The target is the CRISPR system Cms protein Csm4 from Campylobacterota.

Target sequence: MKLYKTTFIPTSNFATTLKGDTLFGQICWAIRYTFGNDKLEALLLNYETKPFLVVSDGFAKGYLPKPSLPSNLLGENSDLKKENRKKIWLTIEELQNAEFLKARTNEDVNYINNSFSVVKNSLNYKTFTTDESGKFSPYSEQENSFTPKDIYFLLDEEKFSIQELNQTIKTLSLIGYGKNSSIGKGFFDFFDFEEIKLNLQSNIFMTLSPVVLSNQDFKDSFYEPFTRFGKHGGGLNANPFKKPILMANTSCVVIFESNYDKPYIGKSVKGHSSIENTVHQGYSIIIPIKDLNI

Starting minibinder sequence: DDEDEEEVLQSLLNLATVIYNEYDEEYVRQVLKNYARMRQDGDDGKIGMPSAEEFDEVLDETDDIEEIVEKLMEVYRRKRAEYLRSQR

Computed backbone of the complex, before any changes:
């Protein structure tokens, strides 16, 4: 499999965050639109065995997030907890060399994310009624998301070529990513794809998207758990929501007993809706980090 | 305070999702271990978390994940309020 990167340059607001598992679903829709349903079904046939594509989150251009490790493993002063939480962004070299104290804030790298926290989005359909309890009004929805985002793509080119991916992303850019594309949101331009080569061998890795770690063979992990909801648009189904999925949030750290040579971890999740042939991306691209002796 | 309630809400949502999806015990333990790892000692937001007994009572009343989360948040808010009053 080969690893590629592009940069999305938003030309409108995004109503939906650039999370790898959500973006994968939109890319599948774009594949169906571009190449037809038979093509998509063929790509998904063996997706549980080996993914034809794994997609990362959108990151600040030129950067990756700090790993989800406790302060002592990051080498951070625990007395500066609030300040340290704001330091997120590392270059890939800094990440791989475990230079975590070089992390930068959103302001330092001119990064804007236009979405709620995952927790708020997950519970909005029940807990944010018309009551005053919604004091945490989603003021961040009004922020634009015009800053460029780096996105990584891991391809099995025997099944899905870089040329086919380019055509798919072009289609997605024109039809719009996510919710509210019909009202002029979710449009973007993008750079030519760049191949990324990683030469570090390690037993420690960071994930670049939400990942499902059930029944995975590793020594240990560090991550923020969260629940992914999907909402179906119609009341035609017996269940108005996709079955929720418990995931490890992006920047999860996974530790193997010995060196691990696959470029991804995790598993596919079949939809729990009666109307879908789609899968959920529970896979993640992984970036090696030098041995932390943990 | 609002960040603490948000973290508790996410925790309860994760646990309710475990019940709804019937995840195997090994995965549940992995998730709970990581939840604890990400919440360091001295986090006052953990005060008021439902006990195992309180969980069982809510589960006996309903199997609707949304109602489970709402009822568990009620338990948390009540216990949290009682704790804060006792600290005066």
């Amino acid at each position: 499999m080969k690893l590629y990167k592009t940069t999305f340059i938003p030309t409108s607001n995004f109503a939906t965050t650039l999370k790898g598992d959500t973006l994968f679903g939109q890319i599948c829709w774009a594949i169906r639109y571009t190449f037809g349903n038979d093509k998509l079904e063929a790509l998904l046939l063996n997706y549980e065995t080996k993914p034809f594509l794994v997609v990362s989150d959108g990151f600040a251009k030129g950067y990756l997030p700090k790993p989800s490790l406790p302060s002592n493993l990051l080498g951070e002063n625990s007395d500066l907890k609030k300040e340290n939480r704001k330091k997120i962004w590392l270059t890939i070299e800094e990440l791989q060399n475990a230079e975590f104290l070089k992390a930068r804030t959103n302001e330092d790298v001119n990064y804007i994310n236009n979405s709620f926290s995952v927790v708020k989005n997950s519970l909005n359909y029940k807990t944010f009624t018309t009551d005053e309890s919604g004091k945490f009004s989603p003021y961040s929805e009004q922020e634009n998301s015009f800053t460029p985002k780096d996105i990584y793509f891991l391809l099995d080119e025997e099944k899905f070529s870089i040329q086919e991916l380019n055509q798919t992303i072009k289609t997605l850019s024109l039809i719009g990513y996510g919710k509210n594309s019909s009202i002029g949101k979710g449009f973007f331009d993008f750079f030519d794809f760049e191949e990324i080569k990683l030469n570090l061998q390690s037993n420690i890795f960071m994930t670049l998207s939400p990942v499902v770690l059930s029944n995975q063979d590793f020594k240990d992990s560090f991550y923020e758990p969260f629940t992914r909801f999907g909402k179906h648009g119609g009341g035609l189904n017996a269940n108005p929501f996709k079955k929720p999925i418990l995931m490890a949030n992006t920047s999860c750290v996974v530790i193997f007993e010995s060196n691990y040579d696959k470029p991804y971890i995790g598993k596919s999740v079949k939809g729990h809706s009666s109307i879908e042939n789609t899968v959920h991306q529970g896979y993640s691209i992984i970036i090696p980090i030098k041995d932390l002796n943990i | 305070d609002d960040e603490d309630e948000e973290e508790v809400l996410q925790s309860l949502l994760n646990l309710a999702t475990v019940i709804y999806n019937e995840y195997d015990e090994e995965y549940v333990r992995q998730v709970l271990k990581n939840y604890a790892r990400m919440r360091q000692d001295g986090d006052d937001g953990k005060i008021g978390m439902p006990s195992a007994e309180e969980f069982d009572e809510v589960l006996d009343e309903t199997d609707d994940i949304e109602e489970i989360v709402e009822k568990l948040m009620e338990v948390y808010r009540r216990k949290r309020a009682e704790y804060l009053r006792s600290q005066r």

Every structure and binding outcome described here was predicted by computation rather than measured.

## Mutant 1: positions 20, 31, 37 and 39

The binder changes Tyr20→His/Val31→Leu/Arg37→Lys/Arg39→Thr left predicted affinity about the same, so the starting design remained the parent. Leu31 still lay against target Pro225 and Leu246, and Lys37 preserved the salt bridge to target Asp220. His20 lost contact with target Lys243 and Pro244, and Thr39 gave up the salt bridge to target Glu224. The binder shifted, and new contacts, including its Glu7 with target Arg85, may have compensated.

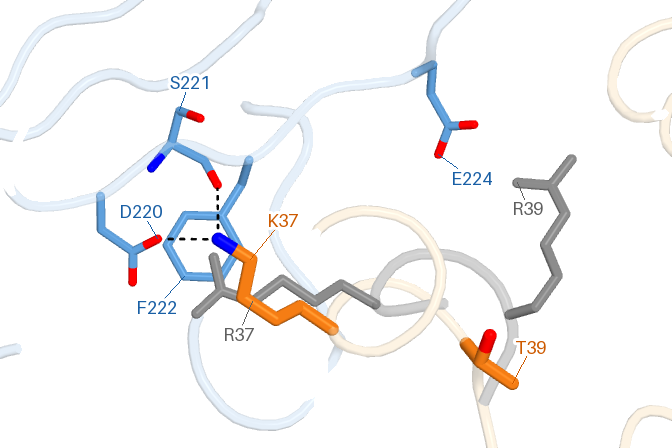
Arg37→Lys and Arg39→Thr beside target Asp220, Phe222 and Glu224, with old side chains gray, new ones orange and target residues blue. The close-ups each come from a single predicted structure, whose polar contacts are dashed; the discussion ignores those that don't recur across predictions.

## Mutant 2: positions 13, 18, 24 and 70

Leu13→His/Val18→Phe/Asp24→Tyr/Glu70→Tyr had a strongly negative predicted effect, and the binder could not be placed reliably. Of these positions, only Val18 had made firm contact, against target Leu246. A phenyl ring may have crowded that spot, although the other changes could have contributed.

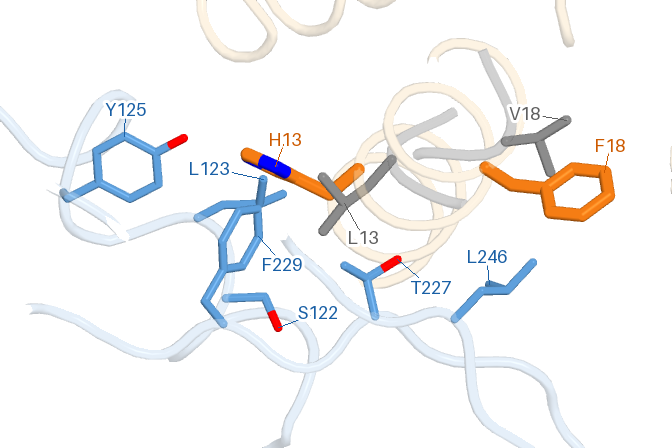
Val18→Phe and Leu13→His, overlaid on the parent's pose, near target Tyr125, Thr227, Phe229 and Leu246.

## Mutant 3: positions 6, 14, 30 and 35

Glu6→Lys/Asn14→Gly/Gln30→Leu/Tyr35→Leu was expected to reduce affinity, and its binding mode was uncertain. In the parent, Asn14 hydrogen-bonded to target Thr227, and Gln30 to target Tyr223 and the Leu213 backbone. Neither replacement offered a side chain capable of these bonds, and glycine may also have loosened the first helix.

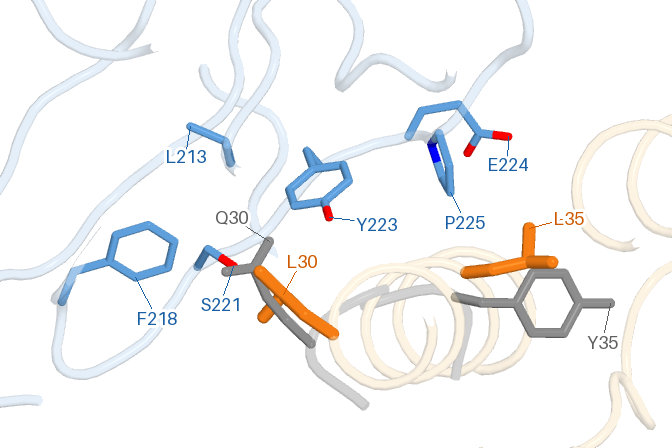
Gln30→Leu and Tyr35→Leu near target Leu213, Tyr223 and Pro225.

## Mutant 4: positions 23, 27 and 34

Predicted affinity fell sharply with Tyr23→Val/Tyr27→Val/Asn34→Gln, and no dependable complex emerged. Both parent tyrosines had rested on target Leu246 and hydrogen-bonded to its backbone, which valine's short, nonpolar side chain cannot do. Binder Asn34 had bonded to target Ser221 and the Tyr223 backbone, a spacing that the longer glutamine may not have matched.

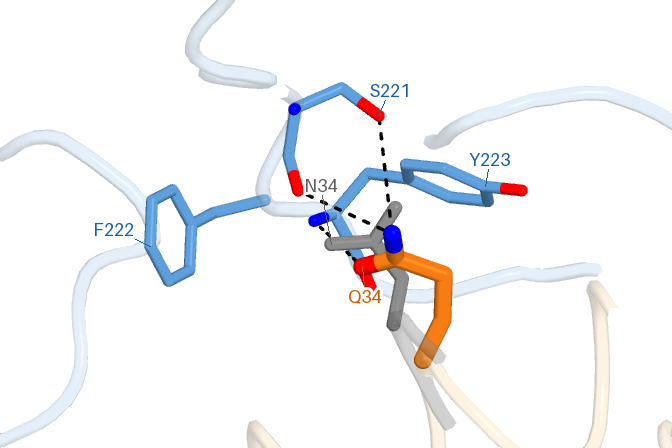
Asn34→Gln beside target Ser221, Phe222 and Tyr223.

## Mutant 5: positions 37, 38 and 66

The predicted effect of Arg37→Trp/Met38→Lys/Glu66→Asp was neutral, and the parent was retained. In a shifted pose, Trp37 exchanged the salt bridge to target Asp220 for packing against target Ser68, Leu69 and Pro70. Lys38 lost methionine's contacts with target Phe222 and Tyr223, while Asp66 reached target Tyr125 and Lys126. Gains and losses apparently balanced.

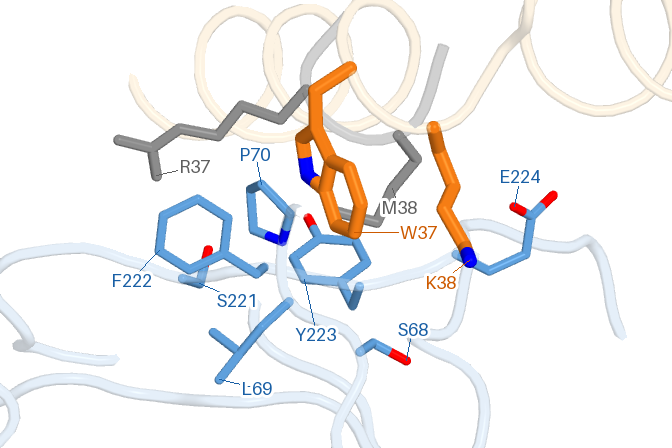
Arg37→Trp and Met38→Lys among target Ser68, Leu69, Pro70, Phe222 and Glu224.

## Mutant 6: position 30

Gln30→Pro alone was expected to reduce affinity greatly, leaving the binder's placement unresolved. It removed the amide that had bonded to target Leu213 and Tyr223. Proline also lacks the backbone NH that a helix relies on, so distortion of the second helix may have mattered as much as the lost bonds.

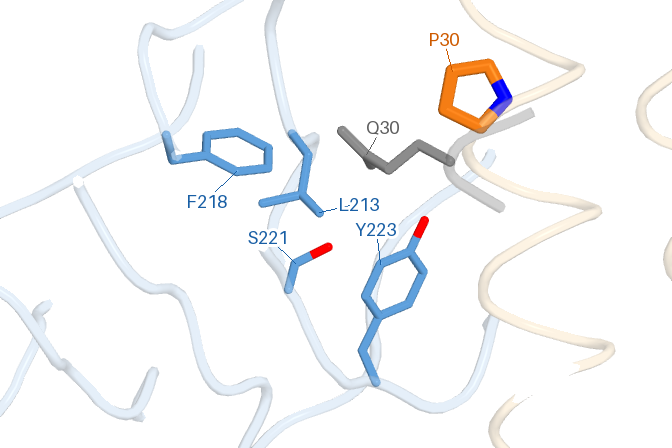
Gln30→Pro near target Leu213, Phe218, Ser221 and Tyr223.

## Mutant 7: position 35

Tyr35→Met had a positive predicted effect, and this mutant became the parent. Tyrosine had only grazed target Pro225, whereas methionine settled against it, probably because a flexible nonpolar chain fitted the ring more easily. Binder Asn34 also reached that proline, and binder Thr17 met target Ile245 and Leu246, although binder Tyr27 lost its packing on the latter.

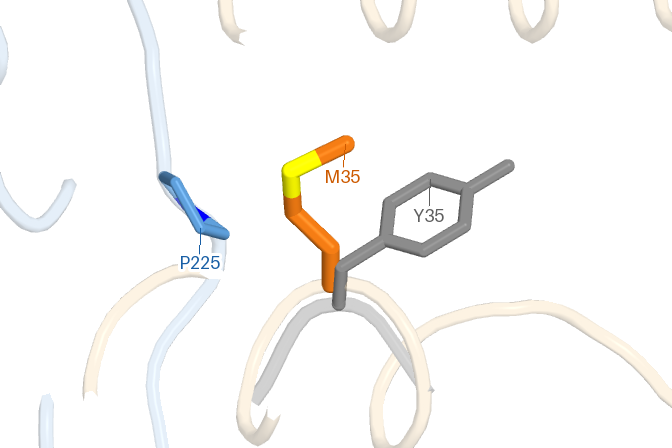
Tyr35→Met beside target Pro225.

## Mutant 8: positions 6, 21 and 77

Glu6→Arg/Asn21→Asp/Arg77→Thr was expected to enhance affinity, and all three changes were carried forward. Reversing the charge at position 6 created a salt bridge to target Glu141. Asp21 lost a hydrogen bond to the target Pro244 backbone, and position 77 stayed off the interface. As the binder repositioned, its Gln10 met target Tyr139, and its Leu13 and Ala16 met target Phe128. This added packing may have helped, but no single change could be credited.

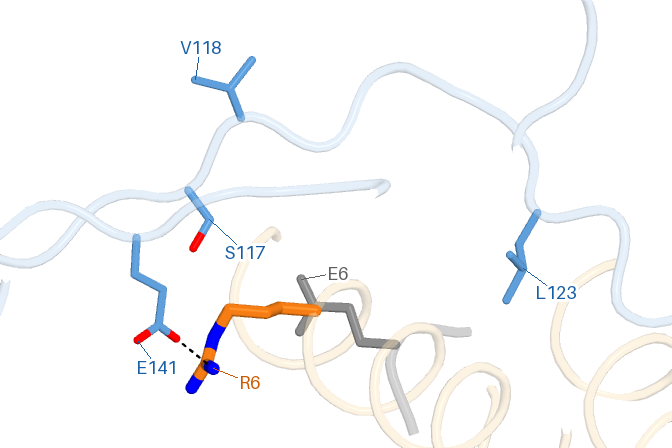
Glu6→Arg near target Val118 and Glu141.

## Mutant 9: positions 16, 20, 27 and 30

For Ala16→Gln/Tyr20→Leu/Tyr27→Glu/Gln30→Arg, the predicted effect was negative. The binder moved, and positions 16 and 20 both left target Phe128. Glu27 merely brushed target Val212, where tyrosine had covered target Leu213, Ser214 and Leu246, and Arg30 switched from target Tyr223 to Leu213. New salt bridges to target Lys82 and Arg85 seemingly could not repay the lost packing.

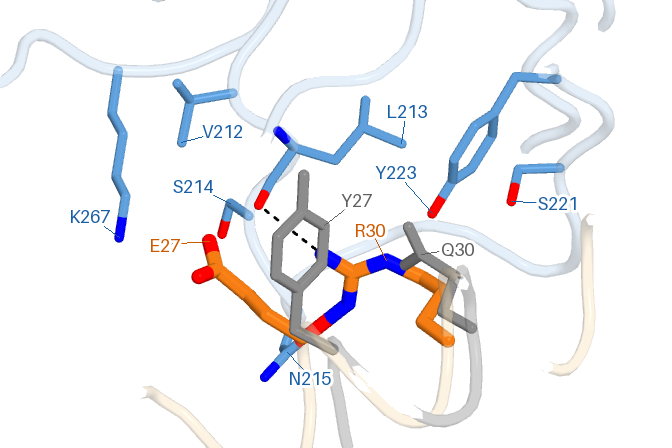
Gln30→Arg and Tyr27→Glu near target Val212, Leu213, Ser214 and Tyr223.

## Mutant 10: positions 26, 27 and 31

Glu26→Lys/Tyr27→His/Val31→Trp brought a large drop in predicted affinity. Trp31 reached beyond valine's contacts to target Phe226, Thr227 and Met247, but His27 lost the hydrogen bond to target Leu246, and Lys26 hardly engaged. Binder Gln10 and Leu13 also left target Tyr139 and Phe128. The bulky indole may have won its local contacts by displacing the binder.

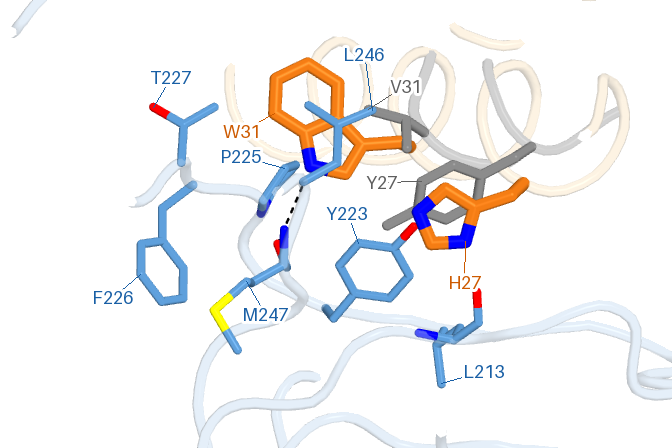
Tyr27→His and Val31→Trp among target Leu213, Pro225, Phe226, Leu246 and Met247.

## Mutant 11: position 27

On its own, Tyr27→Gln had a strongly negative predicted effect and gave no trustworthy pose. Tyrosine had combined packing against target Leu213, Ser214 and Leu246 with a hydrogen bond to the Leu246 backbone. The site probably favored both its broad ring and its reach, a combination also missing from the valine, glutamate and histidine tried earlier.

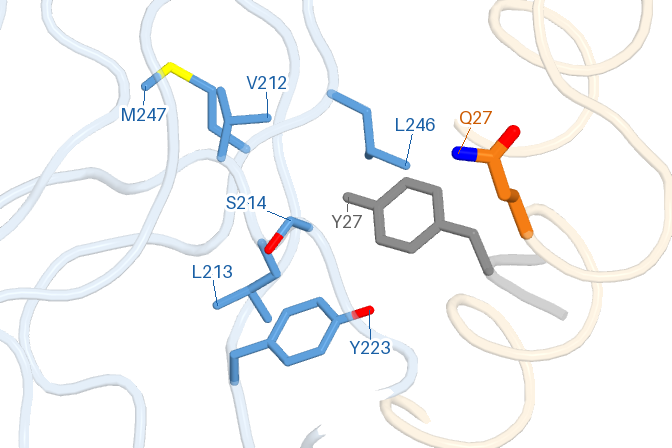
Tyr27→Gln beside target Leu213, Ser214 and Leu246.

## Mutant 12: position 14

Asn14→Gln was expected to reduce affinity severely. In this parent, Asn14 nestled against target Pro225, Phe226 and Leu246 and hydrogen-bonded to Pro225 and Thr227. Gln14 only skimmed target Thr227, and the displaced first helix lost packing on target Tyr139 and Phe128. An extra methylene was apparently too much for this tight spot.

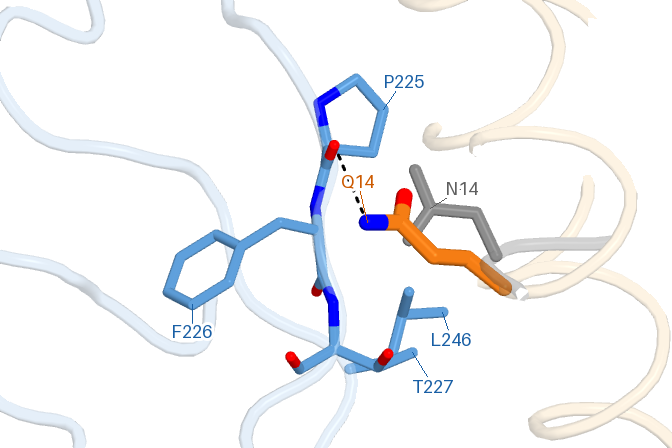
Asn14→Gln near target Pro225, Phe226, Thr227 and Leu246.

## Mutant 13: positions 13, 14, 27 and 34

With Leu13→Ser/Asn14→Asp/Tyr27→His/Asn34→Ser, predicted binding was far weaker. Ser13 abandoned the target patch of Phe128, Pro138 and Phe229, while Asp14 and His27 kept only marginal contact in the altered pose. Ser34 still bonded to target Tyr223 but no longer to Ser221. Both helices lost support, so the cause was probably shared.

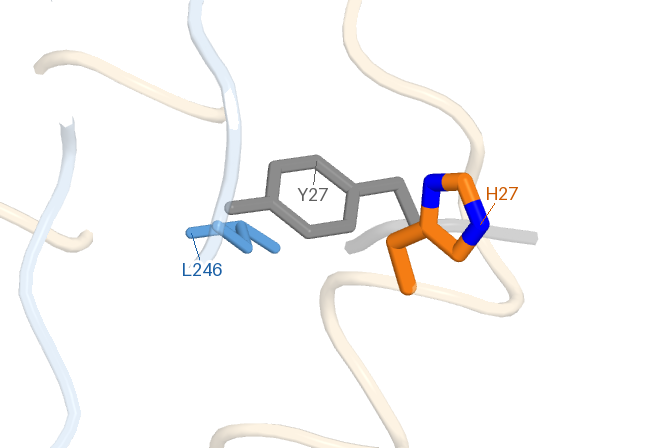
Tyr27→His beside target Leu246, with the parent overlaid on the new pose.

## Mutant 14: positions 10, 13, 14 and 18

Gln10→Met/Leu13→Thr/Asn14→Ala/Val18→Ile was expected to enhance affinity, making this the new parent. Met10 stayed against target Tyr139 and Phe226, plausible partners for a nonpolar chain. Thr13 retained the patch around target Phe128 and bonded through its backbone to target Thr227, while Ile18 remained peripheral. Binder Asp4 gained salt bridges to target Lys82 and Arg85.

Ala14 still fitted against target Pro225 and Phe226 without asparagine's hydrogen bonds. This suggested that compactness mattered more there than those bonds, though alanine was never tested alone.

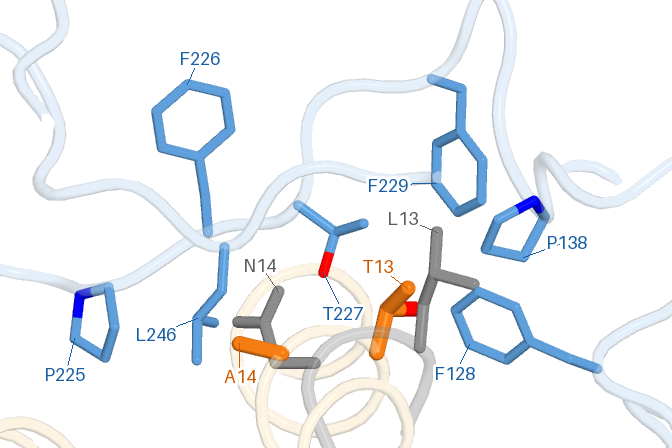
Leu13→Thr and Asn14→Ala among target Phe128, Pro138, Pro225, Phe226, Thr227 and Phe229.

## Mutant 15: position 41

The predicted effect of Asp41→Glu was strongly negative. In the parent's loop, Asp41 hydrogen-bonded to target Ser71 and paired with target Lys81. Glu41 still touched both but lost the salt bridge, and as the binder shifted, its Glu7 also parted from that lysine and its Leu9 from target Val118. Since the charge was unchanged, side-chain length was the likely cause.

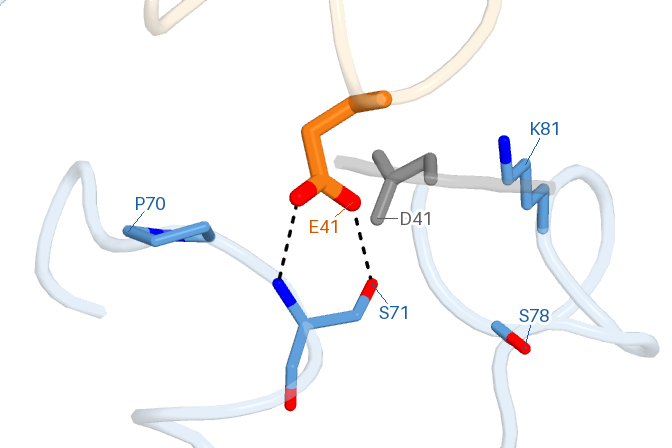
Asp41→Glu near target Pro70, Ser71, Ser78 and Lys81.

## Mutant 16: positions 4, 41 and 43

Asp4→Tyr/Asp41→Phe/Asp43→Lys was expected to reduce affinity greatly and was not kept. The aspartates had engaged the target's basic cluster of Lys81, Lys82 and Arg85, but the binder moved and none of the replacements held a lasting contact. Removing these acids and adding a lysine presumably spoiled the charge match.

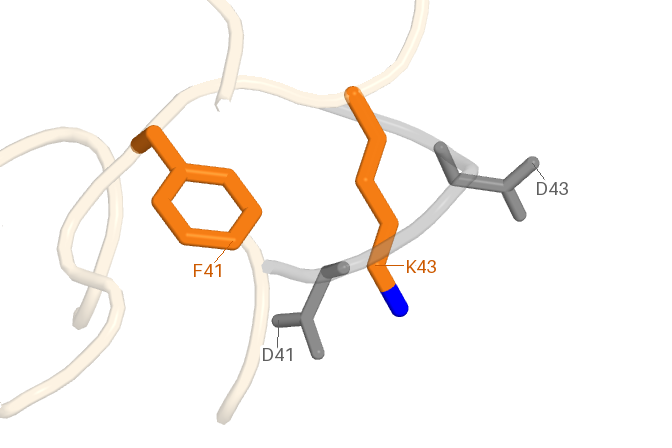
Asp41→Phe and Asp43→Lys, with the parent overlaid on the new pose and no target residue near enough to draw.

## The resulting design

Mutant 14 was the best overall, with far stronger predicted binding than the start. It carried Glu6→Arg/Gln10→Met/Leu13→Thr/Asn14→Ala/Val18→Ile/Asn21→Asp/Tyr35→Met/Arg77→Thr.

Final sequence: DDEDEREVLMSLTALATIIYDEYDEEYVRQVLKNMARMRQDGDDGKIGMPSAEEFDEVLDETDDIEEIVEKLMEVYTRKRAEYLRSQR

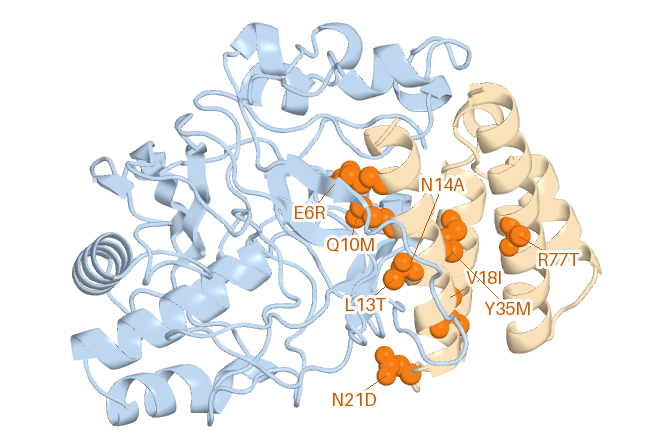
The final complex, with the target pale blue, the binder pale orange and side chains differing from the start as orange spheres.

## What this target wants

On the binder's second helix, the predictions favored tyrosine at 27, bonded like nearby Tyr23 to the target Leu246 backbone. They also favored keeping the amides Gln30 and Asn34 beside target Tyr223, with nonpolar Val31 and flexible Met35 against target Pro225. Binder positions 37 to 39 were more forgiving.

On the first helix, the favored combination placed Met10, Thr13 and Ala16 against the aromatic surface of target Tyr139, Phe226 and Phe128, with a compact, uncharged side chain at 14. Acids at binder positions 4, 7, 41 and 43 complemented the target's basic cluster, with aspartate preferred to glutamate at 41.

The predictions argued against proline at 30, replacing Tyr27, lengthening the side chains at 14 or 41, and stripping away those acids. Large aromatics at 18 or 31 and glycine at 14 also appeared unfavorable, though each was tried only alongside other changes.